Ranking nanobody variants against ribosomal protein eL18

Target, large ribosomal subunit protein eL18: MAKKIRKTNPVLVQLVRYLKIKSHENNAPIWKDIAERLERPLKNWANVNISRIERYANENEVVIVPGKVLSCGDLSKKITIAAWSFSKKAREKIEKAGGRCISIEQLVEENPEGKNVRIIG

Starting nanobody: QLQLVESGGGLVQAGGSLRLSCTASGSPGSMGWFRQGPGKEREFVAVIFSSGGSTYYVDSVKGRFTISRDNAKNTLYLQMNSLKSEDTAVYYCAATDAEGRTDYYWGKGTRVTVSS

The two are predicted to dock like this:
Amino acid sequence: MAKKIRKTNPVLVQLVRYLKIKSHENNAPIWKDIAERLERPLKNWANVNISRIERYANENEVVIVPGKVLSCGDLSKKITIAAWSFSKKAREKIEKAGGRCISIEQLVEENPEGKNVRIIG
Amino acid sequence: QLQLVESGGGLVQAGGSLRLSCTASGSPGSMGWFRQGPGKEREFVAVIFSSGGSTYYVDSVKGRFTISRDNAKNTLYLQMNSLKSEDTAVYYCAATDAEGRTDYYWGKGTRVTVSS
């Protein structure tokens, strides 16, 4: 019988640890905030549709979603979005608008200090 | 469901090198290596996150072990250099599914013995 999910997910556990370490190393409280959100039960994670991203994010912004990006709605803005996961259709819509879908850990590598990152979710 | 098959284990002298492989039956998300030494609990060794860029290692293997992956072959690697007797363990591959990243899977393991 497979164990229950997030806290026994070995990759998620290591992502949380990685984020806390990077938060300390770079004096970037945002990564600790994201790590703590990902430690919550899965039912309490962000599930953010593209329509919400279109509404709240600005052109050329960098957005982080501590959870899953879903595909409802349309995106006209070029936005870089980092998340735990993306639905296939969400990824397609973001890329068609000229944006990028990246992982949370990739965002940390590109922007270790976490400057000018908007949290949605 | 994702199946993971490890290979490359064996007997090696201390100071030597060994390369482990783990082939997935489908397209995995994030992948990692864990190990269980005699009489010990399974412990984290290294992870490569699903974007194929970010890696993270336990302190005891930093600078000696390198994790990498070949996404075209759905294969994870662990290059182990400067092996020590304390690296003796059964090494396990772990992976998440590609999209949701909520399901995870383990391989059967491959044995590494480091002799002095």
């Amino acid at each position: 019988m497979a164990k229950k999910i997030r806290k026994t997910n070995p990759v998620l556990v290591q992502l949380v640890r990685y984020l806390k370490i990077k938060s300390h190393e770079n004096n970037a409280p945002i990564w600790k905030d994201i790590a703590e959100r990902l430690e919550r039960p899965l039912k309490n994670w962000a599930n953010v549709n593209i329509s919400r991203i279109e509404r709240y994010a600005n052109e050329n912004e960098v957005v982080i979603v501590p959870g899953k990006v879903l595909s409802c709605g349309d995106l006209s803005k070029k936005i870089t979005i980092a998340a735990w996961s993306f639905s296939k259709k969400a990824r397609e819509k973001i890329e068609k608008a000229g944006g990028r879908c990246i992982s949370i850990e990739q965002l940390v590598e590109e922007n270790p200090e976490g400057k000018n990152v908007r949290i949605i979710g | 469901q994702l199946q993971l098959v490890e290979s490359g284990g064996g007997l090696v002298q201390a100071g030597g090198s060994l390369r482990l492989s783990c082939t997935a039956s489908g397209s995995p998300g994030s992948m990692g290596w864990f190990r269980q030494g005699p009489g010990k609990e399974r412990e984290f060794v290294a992870v490569i996150f699903s974007s194929g860029g970010s890696t993270y290692y336990v302190d005891s293997v930093k600078g000696r072990f390198t994790i990498s992956r070949d996404n075209a072959k759905n294969t994870l690697y662990l290059q182990m250099n400067s092996l020590k007797s304390e690296d003796t363990a059964v090494y396990y591959c772990a992976a998440t599914d590609a999209e949701g990243r909520t399901d995870y899977y383990w391989g059967k393991g491959t044995r590494v013995t480091v002799s002095s």

The target site combines helical residues, including P10, V11, Y18 and the acidic E105 and E109, with loop residues such as T8, N9 and W84. All structures and outcomes here come from computational predictions of the interface, not from measurements.

Numbering is sequential along each chain. Changed residues belong to the binder, and their contact partners to the target. Each mutant is built on and compared with the template, the best design so far.

1. R101 packs against W84, hydrogen-bonds to N9 and W84, and forms a salt bridge with E105. Is R101→A predicted to be beneficial, detrimental or neutral? Result: Detrimental. No reliable binding pose emerges. Alanine probably sacrifices arginine's side-chain contacts without supplying replacements.

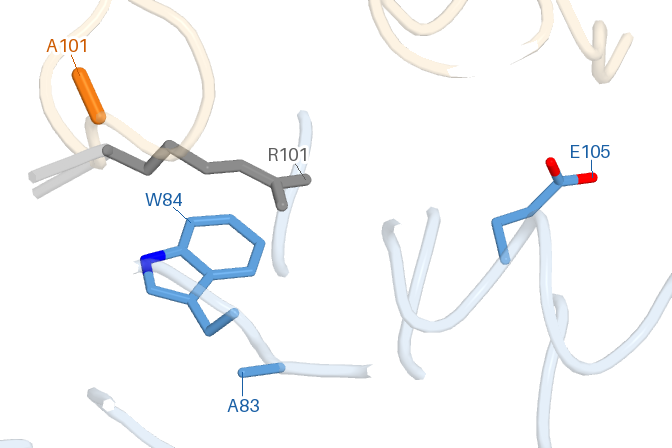
R101→A near target W84 and E105, with the old side chain gray, the new one orange and target residues blue. The close-ups each come from a single predicted structure, whose polar contacts are dashed; the discussion ignores those that don't recur across predictions.

2. S54 hydrogen-bonds to E109, R101 engages N9, W84 and E105, and Y104 lies along T8–P10, hydrogen-bonding to T8. Should we expect S54→I + R101→P + Y104→A to improve the binder? Result: No, expect no meaningful change; the template stays. I54 meets Y18, E105 and E109, P101 touches L42, and A104 keeps only N9 and P10. Gains and losses may cancel.

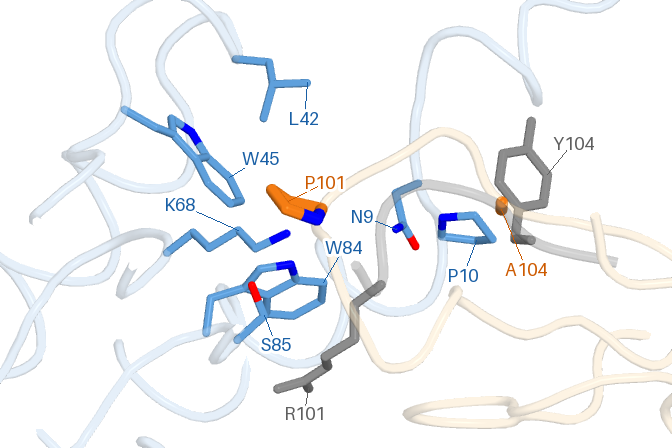
Y104→A and R101→P near target N9, P10, L42 and W84.

3. Y104 hydrogen-bonds to T8. Would Y104→F be predicted to bind better or worse than the template? Result: Worse. The complex is too uncertain to interpret, but only the hydroxyl is removed, suggesting that it helps seat the ring.

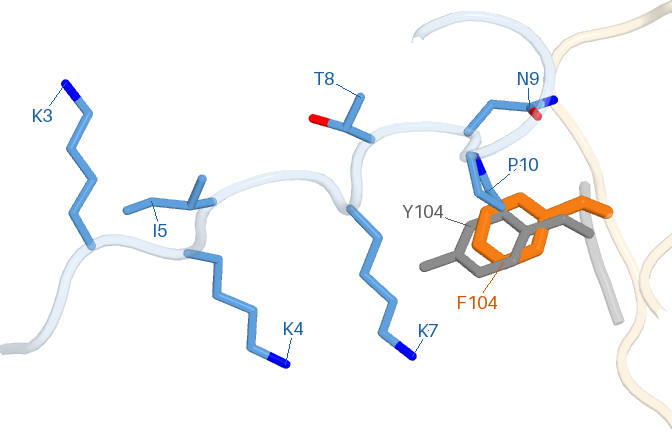
Y104→F near target T8, N9 and P10.

4. F49 rests against V11, L15 and E105. Does F49→R gain or lose predicted affinity? Result: It loses a great deal. The binder cannot be placed reliably. A charged group probably suits the nonpolar V11 and L15 poorly.

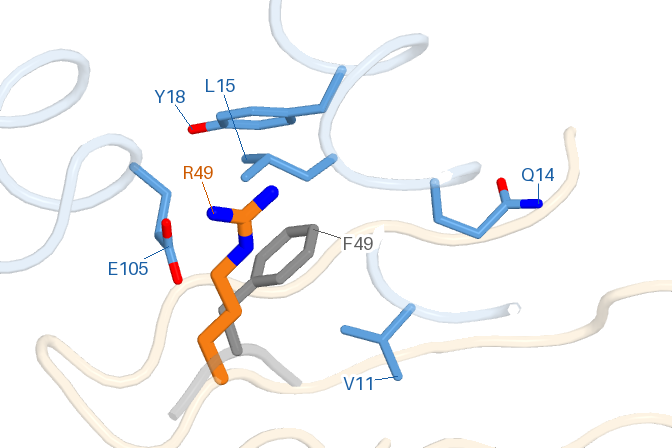
F49→R, laid onto the template's pose, near target V11, L15 and E105.

5. S54 bonds to E109, T96 touches V11, and R101 engages N9, W84 and E105. Which label fits the prediction for S54→Y + T96→I + R101→A: beneficial, detrimental or neutral? Result: Detrimental. There is no dependable pose. R101→A is unfavorable alone and may account for the decline.

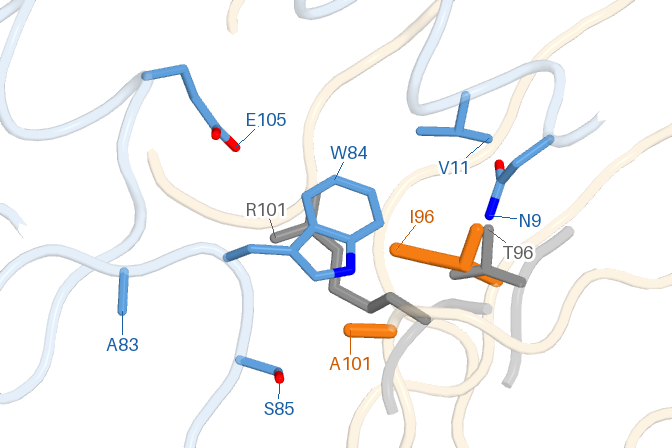
R101→A and T96→I near target V11, W84 and E105.

6. S50 grazes E105, G53 has no stable contact, and Y104 covers T8–P10. Should we expect improvement from S50→K + G53→H + Y104→L? Result: No, expect a steep decline. The binding geometry is unresolved. Losing tyrosine may contribute, but the changes cannot be separated.

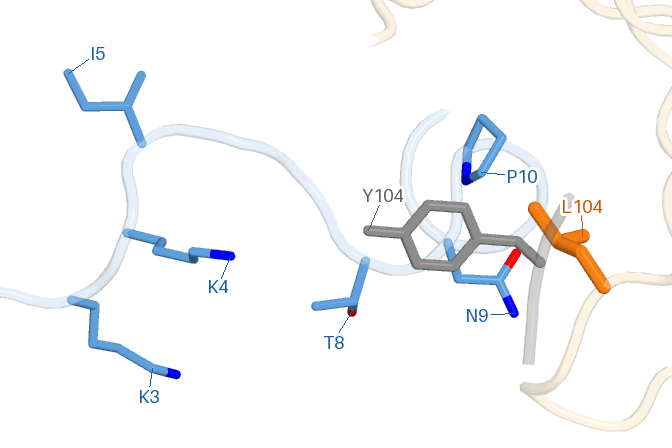
Y104→L near target T8, N9 and P10.

7. S54 hydrogen-bonds to E109. Is modelled binding better or worse with S54→R? Result: Far worse. Arginine might seem suited to the acidic surroundings, and no trustworthy pose is available to explain the loss.

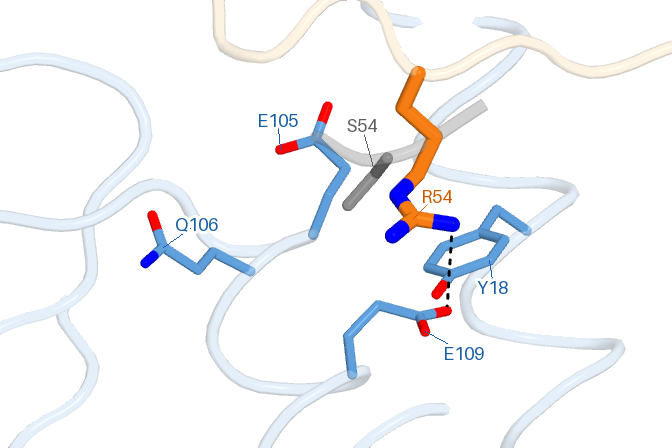
S54→R near target Y18, E105 and E109.

8. S30 touches V11, E99 skims S85–K88, and R101 engages N9, W84 and E105. Does predicted affinity rise or fall with S30→D + E99→R + R101→G? Result: It falls sharply. Contacts cannot be assigned. Possible costs include charge beside target V11, repulsion from target K88 and a floppier binder loop.

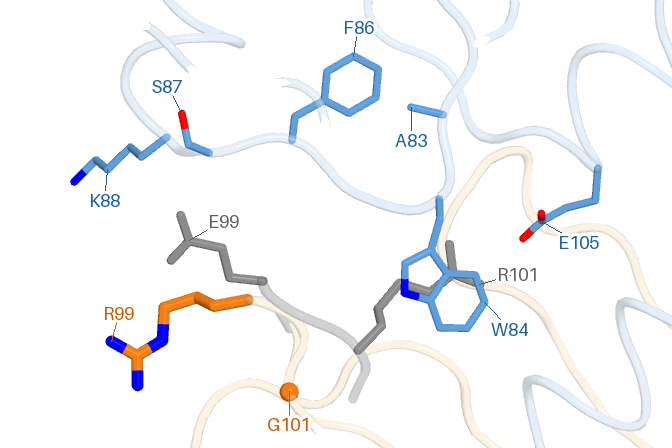
R101→G and E99→R, laid onto the template's pose, near target W84, K88 and E105.

9. F49 contacts V11, L15 and E105. Is the computed effect of F49→M beneficial, detrimental or neutral? Result: Strongly detrimental. No convincing complex emerges. Since both methionine and arginine fare badly, the site probably favors a flat, rigid ring over hydrophobicity alone.

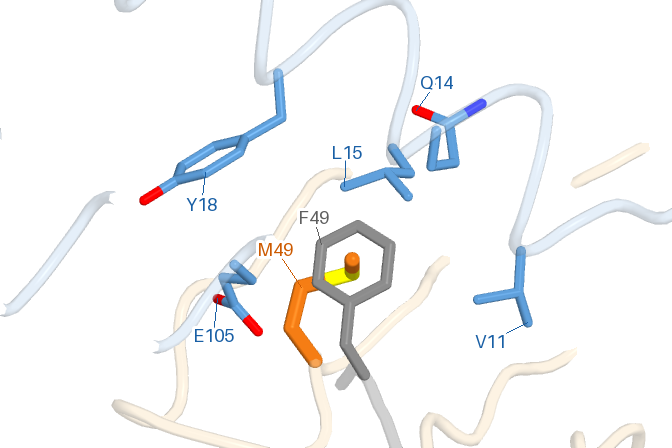
F49→M near target V11, L15 and Y18.

10. T96 touches V11, R101 engages N9, W84 and E105, and T102 rests on L42. If we introduce T96→V + R101→P + T102→D, should the binder improve? Result: Yes, a large improvement is expected, and this becomes the template. V96 retains V11. P101 keeps the backbone bond to N9 and lies against W84 and S85, while D102 retains L42 and hydrogen-bonds to W84. A stiffer loop and the new bond may together outweigh the lost salt bridge.

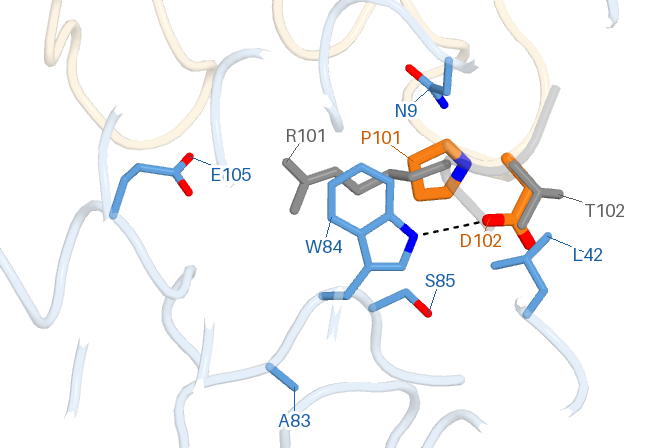
R101→P and T102→D near target N9, L42, W84 and S85.

11. S30 touches V11, A98 has no lasting contact, and P101 meets N9, W84 and S85. Would S30→D + A98→R + P101→R be predicted to bind better or worse? Result: Far worse. R101 recovers its salt bridge, binder D102 gains one with K68, and R98 finds no partner. However, D30 sits against V11 and near the like-charged E105. That repulsion, or losing proline's rigidity, may outweigh both bridges.

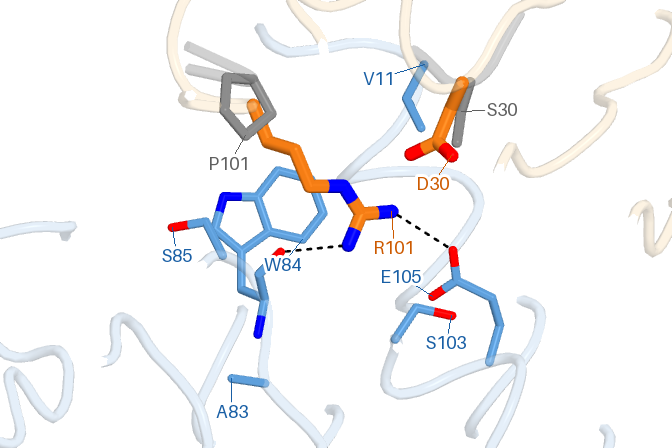
P101→R and S30→D near target V11, W84 and E105.

12. S54 still hydrogen-bonds to E109. Does S54→I gain or lose predicted affinity? Result: It gains, and becomes the template. I54 packs against Y18, E105 and E109. Elsewhere, binder D102 gains a salt bridge with K68, and binder Y104 loses its bond to T8's backbone. Covering Y18's ring and the glutamates' carbon chains is probably worth more than serine's hydrogen bond.

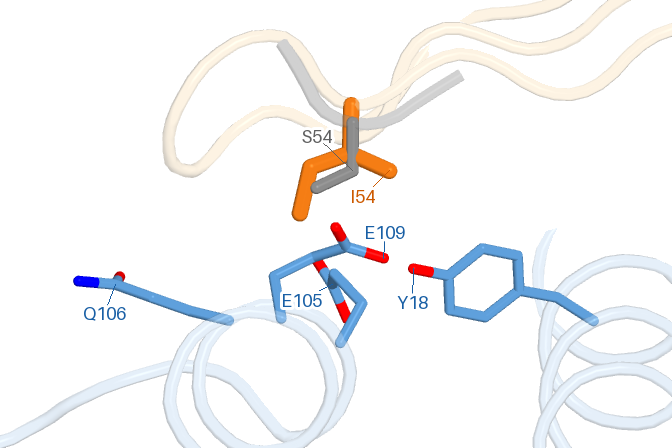
S54→I near target Y18, E105 and E109.

13. V96 touches V11, D102 bonds to K68 and W84, and Y104 covers T8–P10. Is V96→L + D102→V + Y104→V predicted to be beneficial, detrimental or neutral? Result: Strongly detrimental. L96 adds W84 contact, and V102 touches L42 and makes a backbone bond to N9. But aspartate's bonds disappear, V104 misses T8, and binder S51 loses its hydrogen bonds. These losses probably dominate.

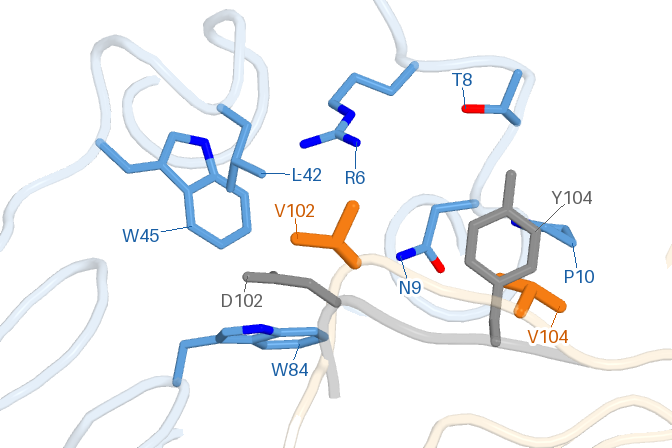
Y104→V and D102→V near target T8, N9, L42 and W84.

14. A94 grazes P10, Y104 covers T8–P10, and Y105 has no stable partner. Should we expect A94→S + Y104→F + Y105→M to improve binding? Result: No, expect a large decline. Contacts at these positions are unchanged, although binder F49 and I54 both lose Y18. The missing hydroxyl is a suspect, given mutant 3, but the local contacts do not explain the drop.

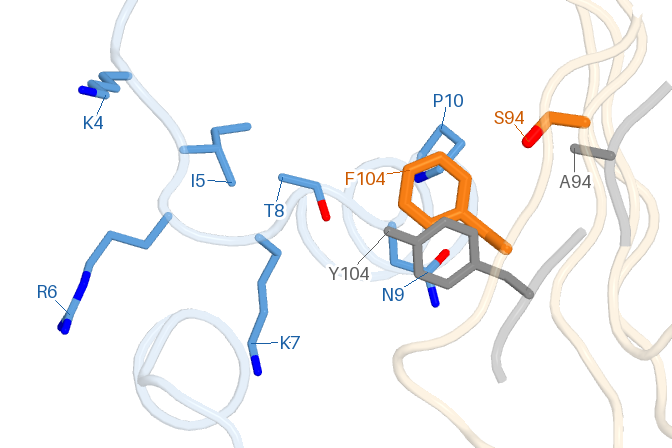
Y104→F and A94→S near target T8, N9 and P10.

15. S51 hydrogen-bonds to S103 and E105, A94 grazes P10, and V96 touches V11. Is modelled binding better or worse with S51→K + A94→M + V96→T? Result: Better, making this the template. K51 has no lasting contact, T96 keeps V11, and M94 reaches P10 and V11. Binder F49 adds V11 and Q14, and binder S50 hydrogen-bonds to E105. Fuller nonpolar packing plausibly helps, though no single change can be credited.

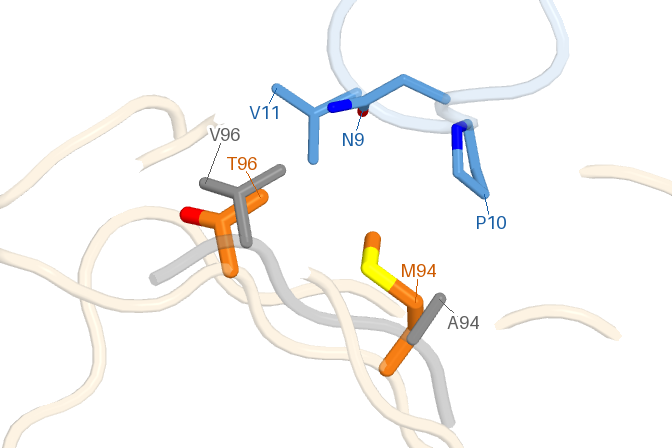
V96→T and A94→M near target P10 and V11.

16. F49 contacts V11, Q14, L15, Y18 and E105, S50 bonds to E105, and Y104 covers T8–P10, bonding to T8's backbone. Does F49→V + S50→Q + Y104→H gain or lose predicted affinity? Result: It loses heavily. V49 keeps only E105, Q50 merely brushes W84, and H104 keeps only P10. Shrinking both aromatic residues probably strips away central packing.

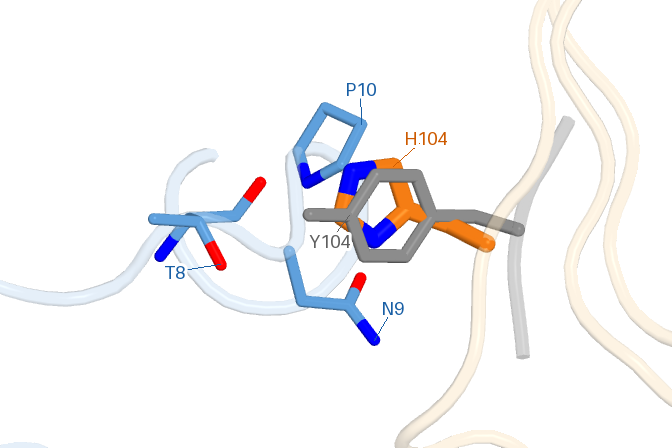
Y104→H near target T8, N9 and P10.

17. I54 contacts Y18, E105, Q106 and E109, T96 touches V11, and Y104 covers T8–P10. Is the prediction for I54→T + T96→V + Y104→S beneficial, detrimental or neutral? Result: Detrimental. V96 retains V11, but T54 loses Q106 and S104 reaches only P10. Reduced packing likely outweighs binder D102's new backbone bond to N9.

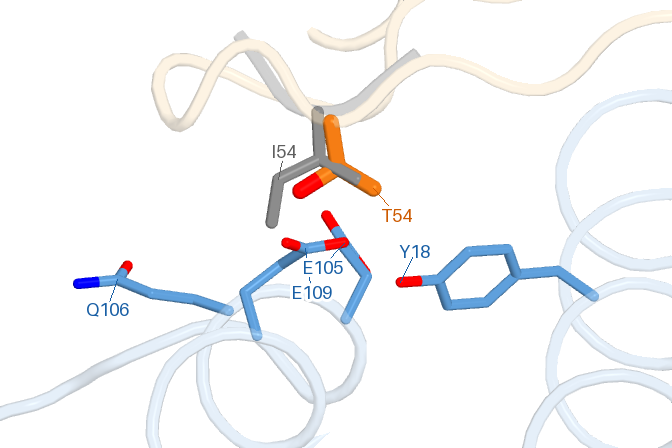
I54→T near target Y18, E105, Q106 and E109.

The best design is mutant 15, which has a confidently modelled interface and is predicted to bind far better than the start. It carries S51→K + S54→I + A94→M + R101→P + T102→D, with position 96 back to threonine.

Final sequence: QLQLVESGGGLVQAGGSLRLSCTASGSPGSMGWFRQGPGKEREFVAVIFSKGGITYYVDSVKGRFTISRDNAKNTLYLQMNSLKSEDTAVYYCMATDAEGPDDYYWGKGTRVTVSS

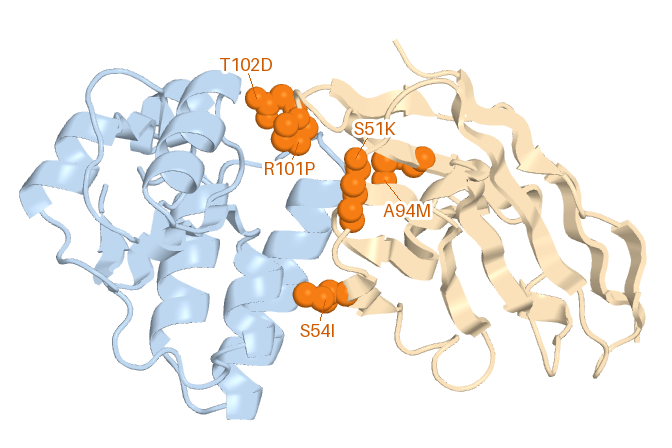
The final complex, with the target pale blue, the binder pale orange and side chains that differ from the start as orange spheres.

The predictions favor a binder that covers the target from T8 to Y18 with large side chains: phenylalanine at 49, tyrosine at 104 and, on evidence from a combined change, methionine at 94. Binder F34, F44, Y56 and W106 also pack here, but are untested. Isoleucine at 54 suits the surface between target Y18 and E109. Proline at 101 and aspartate at 102 are favored together, engaging target N9, W84 and K68, while 96 accommodates threonine or valine.

The predictions disfavor arginine at 49 or 54, despite nearby target glutamates, as well as methionine at 49, alanine at 101 and possibly aspartate at 30. Replacing binder Y104 accompanies a decline in every case but one neutral combination. Overall, they favor close packing supported by well-placed polar bonds over simply adding opposite charge.